User: The target is the molecular chaperone GrpE from Gammaproteobacteria.

Target sequence: MQPQTKQEIKVPKMYLTILNHLYEIERKVGDLDEFKKITRNIEKIKNAFLLEDGNEISYEDPMGQKFDETRLDLEAHIVGTNTENLEVIDVVKPIIRVKNQLLGRSYVVQRGIVSVESK

Starting minibinder sequence: SSEDFDEFIEEHGRPDPNNPNRLFVYDDPDPDDYASLFVYDLETGRFELGPDPDGPPLYVKFDPDTYDPEDDIITFYIYDPDGNLLDTLIIY

Here is the predicted structure of the unmutated complex.
Amino acid sequence: MQPQTKQEIKVPKMYLTILNHLYEIERKVGDLDEFKKITRNIEKIKNAFLLEDGNEISYEDPMGQKFDETRLDLEAHIVGTNTENLEVIDVVKPIIRVKNQLLGRSYVVQRGIVSVESK
Amino acid sequence: SSEDFDEFIEEHGRPDPNNPNRLFVYDDPDPDDYASLFVYDLETGRFELGPDPDGPPLYVKFDPDTYDPEDDIITFYIYDPDGNLLDTLIIY
Repeated sequence: MQPQTKQEIKVPKMYLTILNHLYEIERKVGDLDEFKKITRNIEKIKNAFLLEDGNEISYEDPMGQKFDETRLDLEAHIVGTNTENLEVIDVVKPIIRVKNQLLGRSYVVQRGIVSVESK
Repeated sequence: SSEDFDEFIEEHGRPDPNNPNRLFVYDDPDPDDYASLFVYDLETGRFELGPDPDGPPLYVKFDPDTYDPEDDIITFYIYDPDGNLLDTLIIY
């Protein structure tokens, strides 16, 4: 094995589908105390996702984050006519990112699809 | 082939309503199951993946000659600013 740092990173499309559904489940159960144990199970499933190469793949919830042109990890649809001080008010799809902690690299493999609105 | 790539972009690209020079490109044309993969700049012909906020700028290449619509596999070659190949990203 050579000390080469580059990798072939394989992402099954089915993993994207599963992570999107898991995100939706997490949103629906999120704040309810009676579902606290379900939230723990969701987190364990989320943290168990590994690609063939051992890289991590997971979703990220951008709700409430600021948006501007530097957010290349988001596909934003603006609500209203005011384009200043935009904030995420609705998330259609989460950000999905692949992370290689050994090499310190990460890649967006699904941009978050969001609605943004001026504060 | 480049013809297959042009067909892919036509089927999978949606205009960015906020920037007419950009397409949002999806892995599947079906809106029920798609992931928004990258941005394609119509003026420069460049592909952009979302940046790692802590990492260096990255350049993405897609080789249209390698695209086969029957396989539905998307392969990106990822380079640093000096032109070194860092990773190959395959979405299958």

Expert: All structures and binding changes discussed here are computed, and none is confirmed by measurement.

User: Is the binder's Pro51Ser mutant predicted to bind more tightly than the starting design?

Expert: Yes, more tightly, and it becomes the baseline. Pro51, in a loop, rests on target Leu72, whereas serine only grazes target Arg97, Ser106 and Val108. Elsewhere, binder Asn18 and Arg22 gain contacts with target Phe67, Glu69 and Leu72, while some with Gln110 and Arg111 fade. Removing the rigid proline may let the binder settle differently.

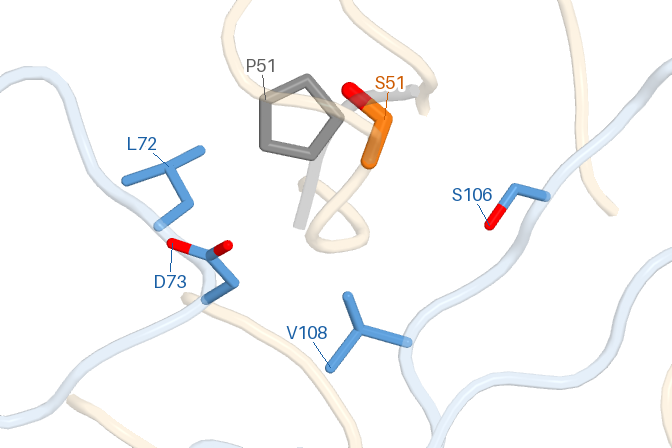
Pro51Ser near target Leu72, Ser106 and Val108, with the old side chain gray, the new one orange and target residues blue. Each close-up shows one of several predicted models, with close polar atoms joined by dashes; the text goes by what most predictions agree on, which may be fewer bonds.

User: Do Phe24Ser, Asp27Leu and Gly50Ala improve predicted binding?

Expert: Yes, and all three join the baseline. Strand residue Phe24 lies against target Glu75 and Arg111; serine hydrogen-bonds to both, plausibly a better match for charged neighbors. Loop residue Ala50 keeps glycine's backbone bond to target Val108 and adds packing there and on Leu72 and Asp73. Leu27 gives up a salt bridge to target Lys13. The gain cannot be assigned to any one mutation.

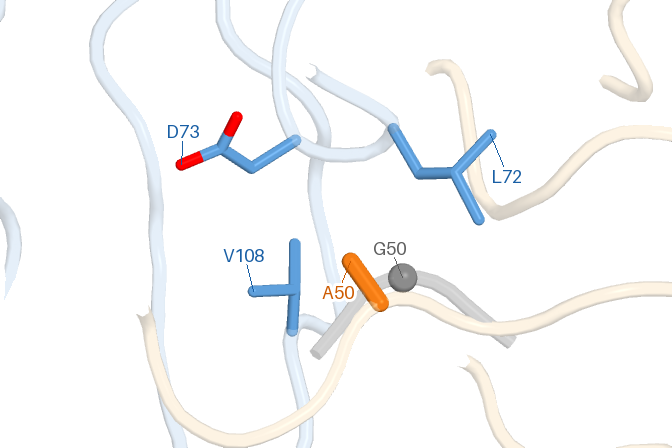
Gly50Ala beside target Leu72, Asp73 and Val108.

User: Would Thr88Ile likely compromise the binder's hold?

Expert: Unlikely; the predicted hold stays about the same, and the baseline stands. In the binder's last strand, either residue touches target Glu8 and pairs with Gln7 and Ile9 through its backbone, which probably matters more than the side chain.

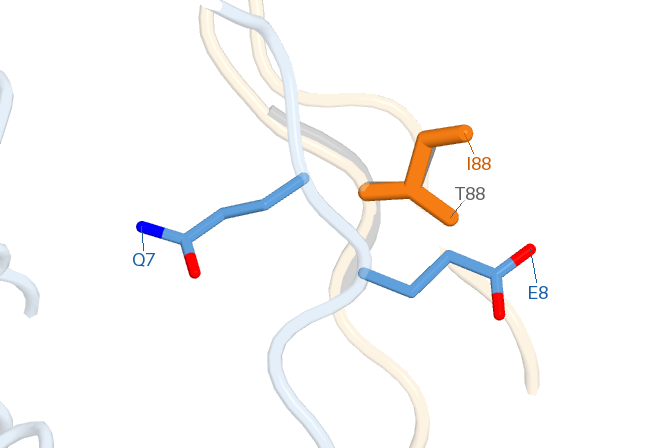
Thr88Ile beside target Gln7 and Glu8.

User: With Glu48Ile, Leu49Tyr and Ser51Asp, would you expect a stronger or weaker binder?

Expert: Weaker, by prediction. Strand residues Ile48 and Tyr49 add contacts with target Leu72 and Val108. But Asp51 lacks the hydrogen bonds that Ser51 makes in the current baseline to target Arg97 and Ser106, and binder Ala50 and Asp52 lose theirs to Val108 and Ser106. The extra packing apparently cannot offset a disturbed loop.

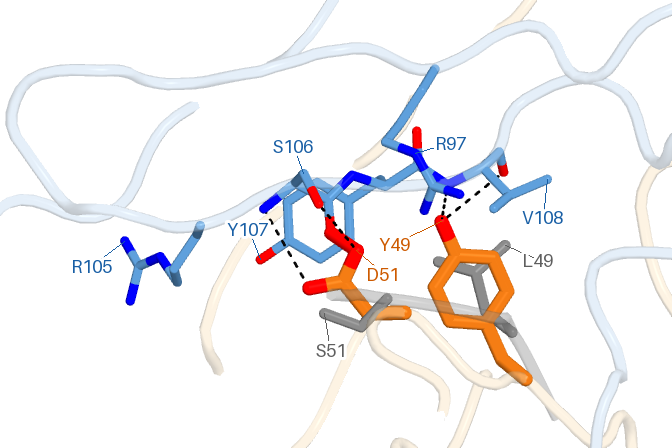
Ser51Asp and Leu49Tyr near target Arg97, Ser106, Tyr107 and Val108.

User: Does the mutant with Leu49Gln, Leu89Lys and Ile90Met bind more tightly in the model?

Expert: No, it is predicted to bind far less tightly, and no reliable bound structure emerges. In the baseline, Leu49 sits on target Tyr107, Leu89 on Ile9 and Val109, and Ile90 along Glu8 to Val11. Replacing both leucines with polar residues, one charged, plausibly spoils this hydrophobic contact.

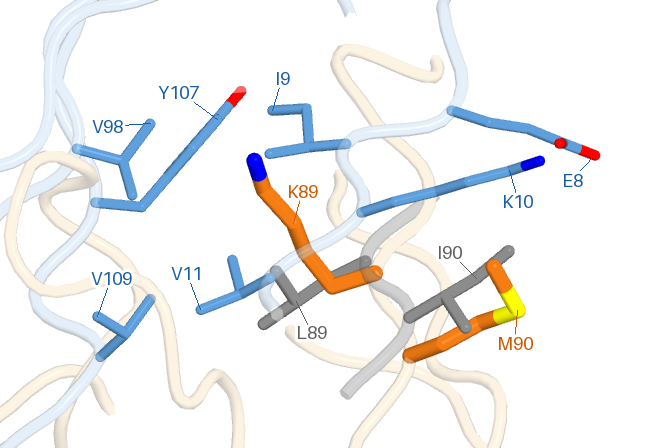
Ile90Met and Leu89Lys, laid onto the earlier design's pose, near target Ile9, Val11 and Val109.

User: Do Tyr26Lys, Leu27Ser and Leu89Tyr improve binding?

Expert: No, they make predicted binding much worse. Lys26 turns a hydrogen bond with target Glu75 into a salt bridge, and Ser27 stays peripheral. Tyr89 keeps leucine's partners and also reaches target Val98 and Tyr107, yet binder Ser51 and Asp52 lose bonds to target Arg97 and Ser106. The larger ring may push that loop away, though it is not tested alone.

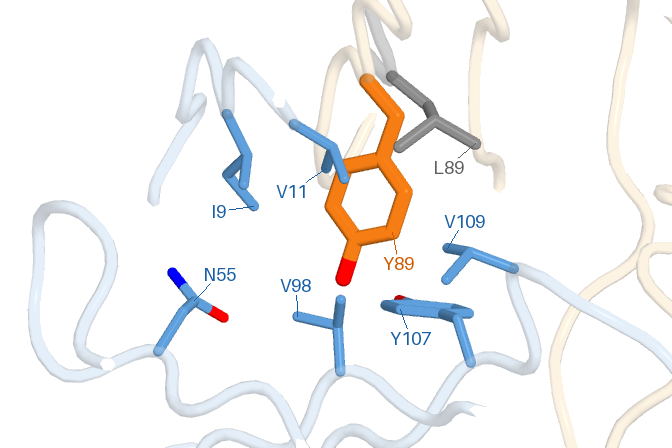
Leu89Tyr among target Ile9, Val98, Tyr107 and Val109.

User: Would Asp33Thr, Ser51Arg and Thr88Leu likely compromise the hold?

Expert: Yes, the predicted hold loosens. Loop residue 33 has little contact either way, and Leu88 keeps its strand pairing while reaching target Lys6. Arg51, however, loses serine's bonds to target Arg97 and Ser106, and binder Asp52 and Pro53 also lose contacts with that pair. A long, charged side chain seems ill-suited to position 51.

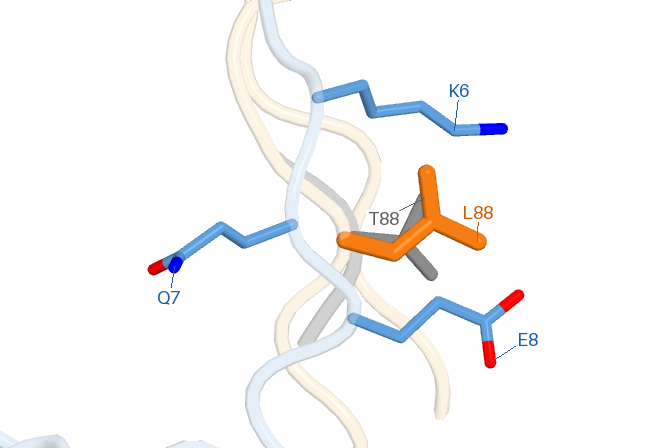
Thr88Leu beside target Lys6, Gln7 and Glu8.

User: Would Tyr34His, Asp52Pro and Tyr92Phe give a stronger or weaker binder?

Expert: Weaker, the prediction says. Residue 34 remains marginal, and Phe92 reproduces tyrosine's contacts with target Lys10 to Lys13. Pro52 loses aspartate's hydrogen bonds to target Ser106, and binder Ser51 and Ser24 shed bonds too. Proline, which is rigid and has no backbone NH, may distort the loop.

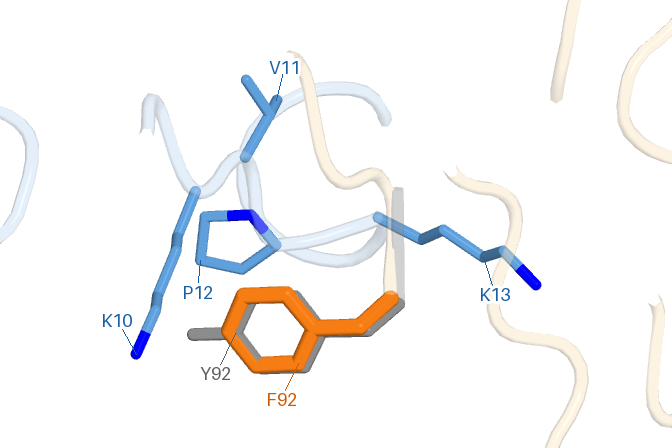
Tyr92Phe beside target Lys10, Val11, Pro12 and Lys13.

User: Is the mutant with Val39Trp, Leu49Phe and Pro53Glu expected to bind more tightly?

Expert: No, less tightly in the model. Trp39, on a strand, lies more fully against target Arg111, and Phe49 spreads from target Tyr107 onto Val108 and Val109. But Glu53 abandons proline's contact with target Arg97, and binder Ala50 and Ser51 lose contacts with Asp73 and Ser106. Again, added bulk accompanies a looser loop.

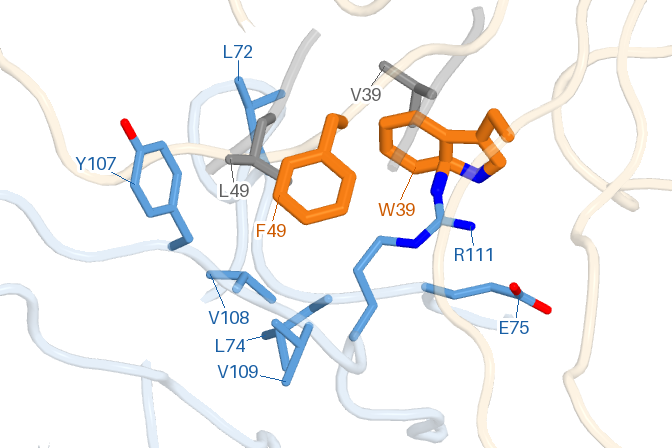
Leu49Phe and Val39Trp near target Tyr107, Val108, Val109 and Arg111.

User: Do Phe38Met, Leu85Glu and Asp87Ala improve binding?

Expert: Yes, predicted binding improves, and this becomes the baseline. Residue 38 only brushes target Arg111 either way, while Glu85 moves against target Lys6, a complementary charge. Ala87 forfeits aspartate's hydrogen bonds and its salt bridge to target Arg105 but still packs on Ile9 and Tyr107. Binder Leu86 gains a backbone bond to target Gln7, so extended strand pairing may explain the trio's advantage.

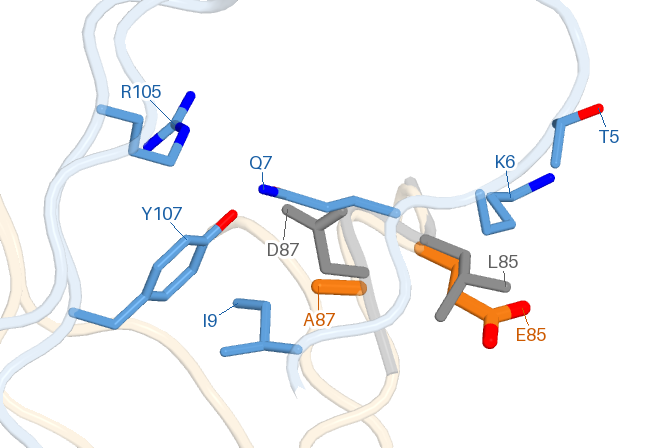
Asp87Ala and Leu85Glu near target Lys6, Gln7, Ile9, Arg105 and Tyr107.

User: Would Glu48Arg, Leu86Lys and Leu89Pro likely compromise the hold?

Expert: Yes, the predicted hold is far weaker, with no dependable bound arrangement. Glu48 has little contact to lose, but Leu86 lies on target Arg105, which could repel lysine. Proline at 89 would probably disrupt the strand and weaken leucine's packing on target Ile9 and Val109.

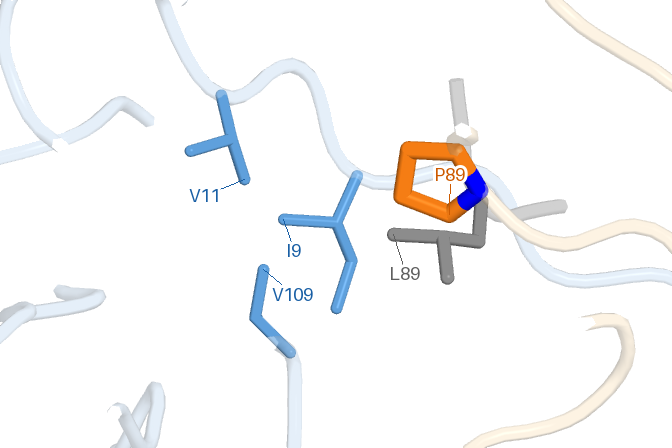
Leu89Pro near target Ile9, Val11 and Val109.

User: Would Pro17Ile, Asp52Trp and Tyr92Trp make a stronger or weaker binder?

Expert: Neither; predicted binding is comparable, so the baseline stays. Ile17 loses proline's contact with target Glu75. Trp52 trades hydrogen bonds to target Ser106 for packing along Gly104 to Ser106, which may compensate. Trp92 keeps only part of tyrosine's contacts.

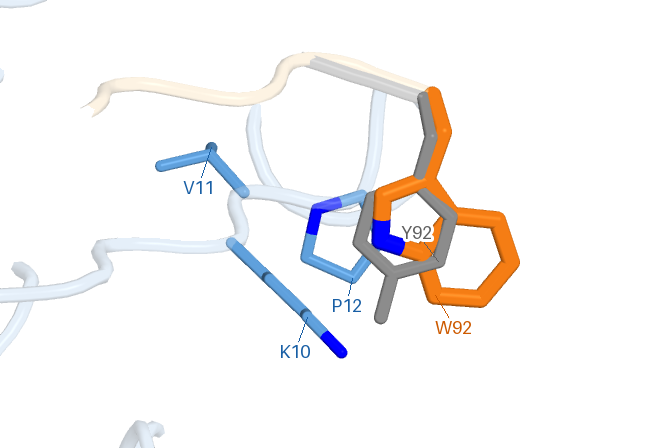
Tyr92Trp beside target Lys10, Val11 and Pro12.

User: Does Tyr92Trp alone bind more tightly in the model?

Expert: No, about as tightly as predicted for the baseline. This last residue keeps its backbone bond to target Val11 and its packing on Pro12. Losing the backbone bond to Lys13 and the packing on Lys10 and Val11 seems to cost little.

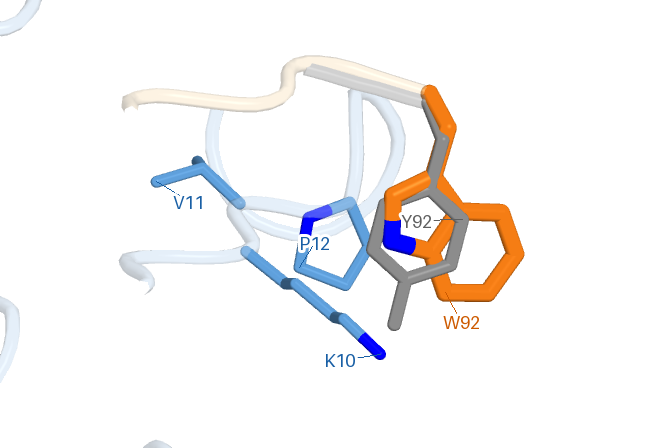
Tyr92Trp as a single mutation, near target Lys10, Val11 and Pro12.

User: Does Val39Thr improve binding?

Expert: No, it is predicted to be roughly neutral. Valine leans on target Arg111, while the similarly shaped but polar threonine only skims it and Leu72. That packing appears dispensable.

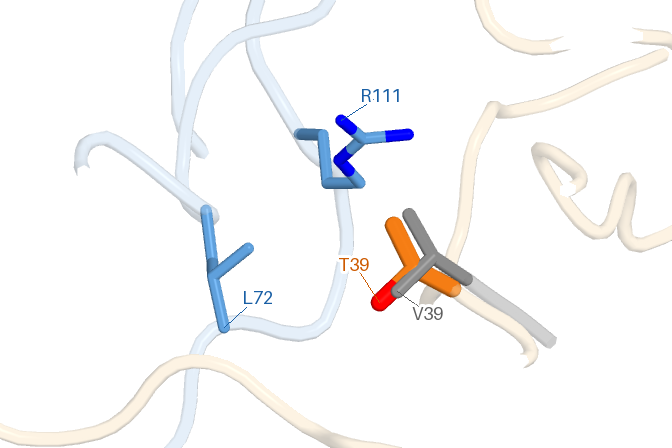
Val39Thr near target Leu72 and Arg111.

User: Would Tyr92Asp likely compromise the hold?

Expert: Unlikely; the predicted hold is about unchanged. Aspartate loses all the ring's packing on target Lys10 to Pro12, along with the bond to Lys13, but keeps the backbone bond to Val11. As with tryptophan, that bond may be what counts here.

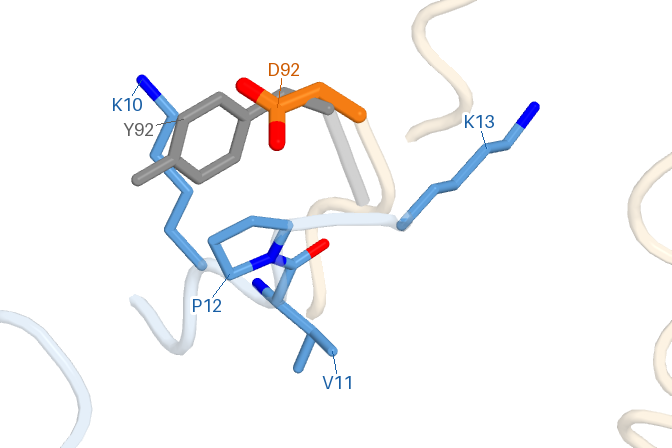
Tyr92Asp beside target Lys10, Val11, Pro12 and Lys13.

User: With Ser36Thr, Leu58Arg and Asp72Thr, would you expect a stronger or weaker binder?

Expert: Weaker, as modelled. Loop residue Ser36 hydrogen-bonds to target Glu75 and Arg111; threonine keeps the Glu75 bond and the backbone pairing but loses the side-chain bond to Arg111. Arg58 still lies on target Tyr107, though it brings charge to a hydrophobic contact. Thr72 loses a backbone bond to target Lys13, and binder Ser51 loses its bond to Ser106. Several of these changes could contribute.

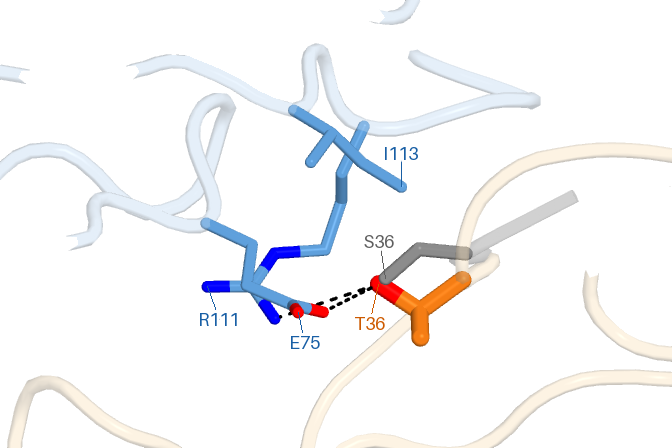
Ser36Thr near target Glu75, Arg111 and Ile113.

User: Is the mutant with Glu7Ala, Ala50Ser and Ser51Ala predicted to bind more tightly?

Expert: No, about equally, so it is not carried forward. Binder helix residue 7 makes no lasting target contact, and Ser50 retains alanine's contacts. Ala51 loses the bond to target Ser106 but keeps its backbone bond to Arg97. Small size may therefore matter more at 51 than the hydroxyl does.

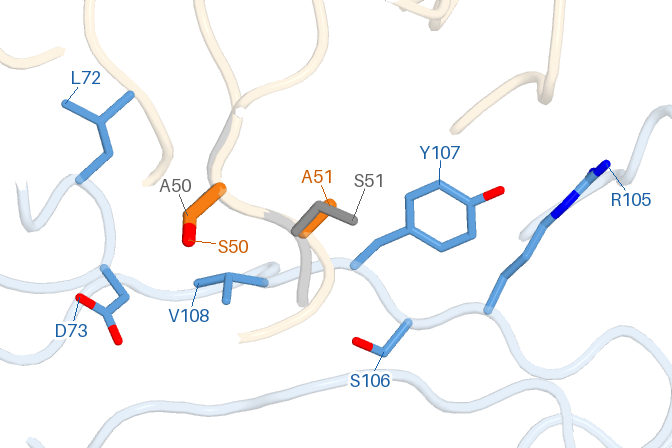
Ala50Ser and Ser51Ala near target Leu72, Asp73, Ser106 and Val108.

User: Do Ser36Gln, Ala50Leu and Leu58Asn improve binding?

Expert: No, they make predicted binding much worse. Gln36 still bonds to target Glu75 but no longer to Arg111. Leu50 keeps its backbone bond to target Val108 yet loses alanine's packing, perhaps because it is too large to fit. Asn58 leaves target Tyr107 for a hydrogen bond to Arg105, and binder Ser51 and Asp52 lose bonds to Arg97 and Ser106. Several parts of the interface suffer together.

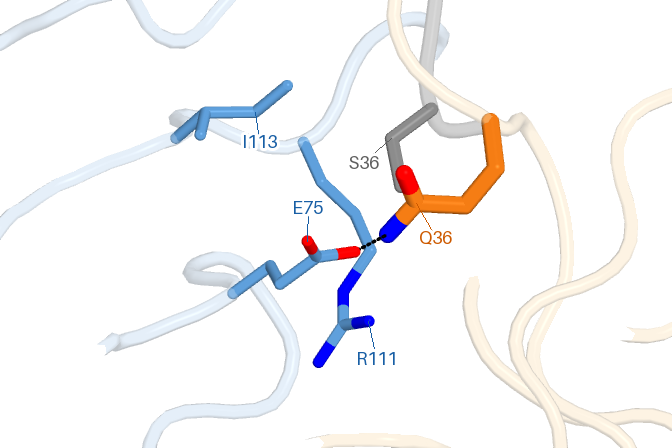
Ser36Gln near target Glu75, Arg111 and Ile113.

User: Which design is best overall?

Expert: The baseline carrying Phe24Ser, Asp27Leu, Phe38Met, Gly50Ala, Pro51Ser, Leu85Glu and Asp87Ala. It is predicted to bind far better than the starting design, and its interface is modelled with confidence.

Final sequence: SSEDFDEFIEEHGRPDPNNPNRLSVYLDPDPDDYASLMVYDLETGRFELASDPDGPPLYVKFDPDTYDPEDDIITFYIYDPDGNELATLIIY

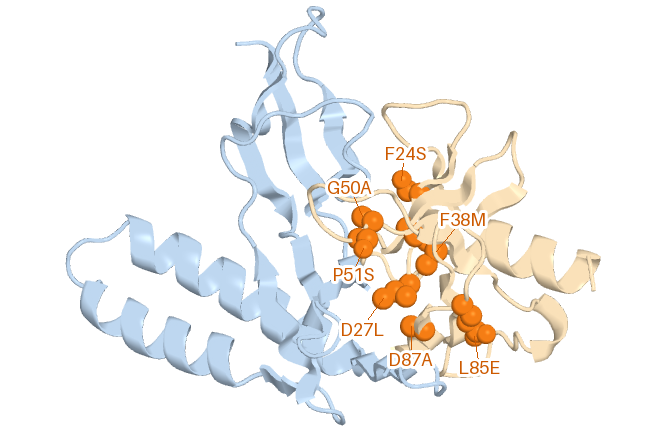
The final complex, with the target pale blue, the binder pale orange and side chains that differ from the start as orange spheres.

User: What does this target want from a binder?

Expert: The predictions favor a strand, binder residues 86 to 92, paired backbone to backbone with target Gln7 to Lys13. Along it, 88 accepts threonine or isoleucine, and 92 accepts tyrosine, tryptophan or aspartate. Beside it, they favor leucine at 89 against target Ile9 and Val109, and leucines at 49 and 58 against Tyr107.

They also favor small residues, alanine or serine, at binder 50 and 51, where the loop meets target Leu72, Arg97, Ser106 and Val108. Serines at binder 24 and 36 suit the charged target pair Glu75 and Arg111, with hydrogen bonds to both.

The changes to avoid are lysine, tyrosine or proline at 89, polar or aromatic replacements at 49, polar ones at 58, bulk or charge at 50 and 51, proline at 52, and larger residues at 36. Each appears only in combination with other mutations, so these warnings are inferences. The most consistent pattern is that every weaker mutant with a usable structure loses hydrogen bonds from the loop at 50 to 52, even when it gains packing elsewhere.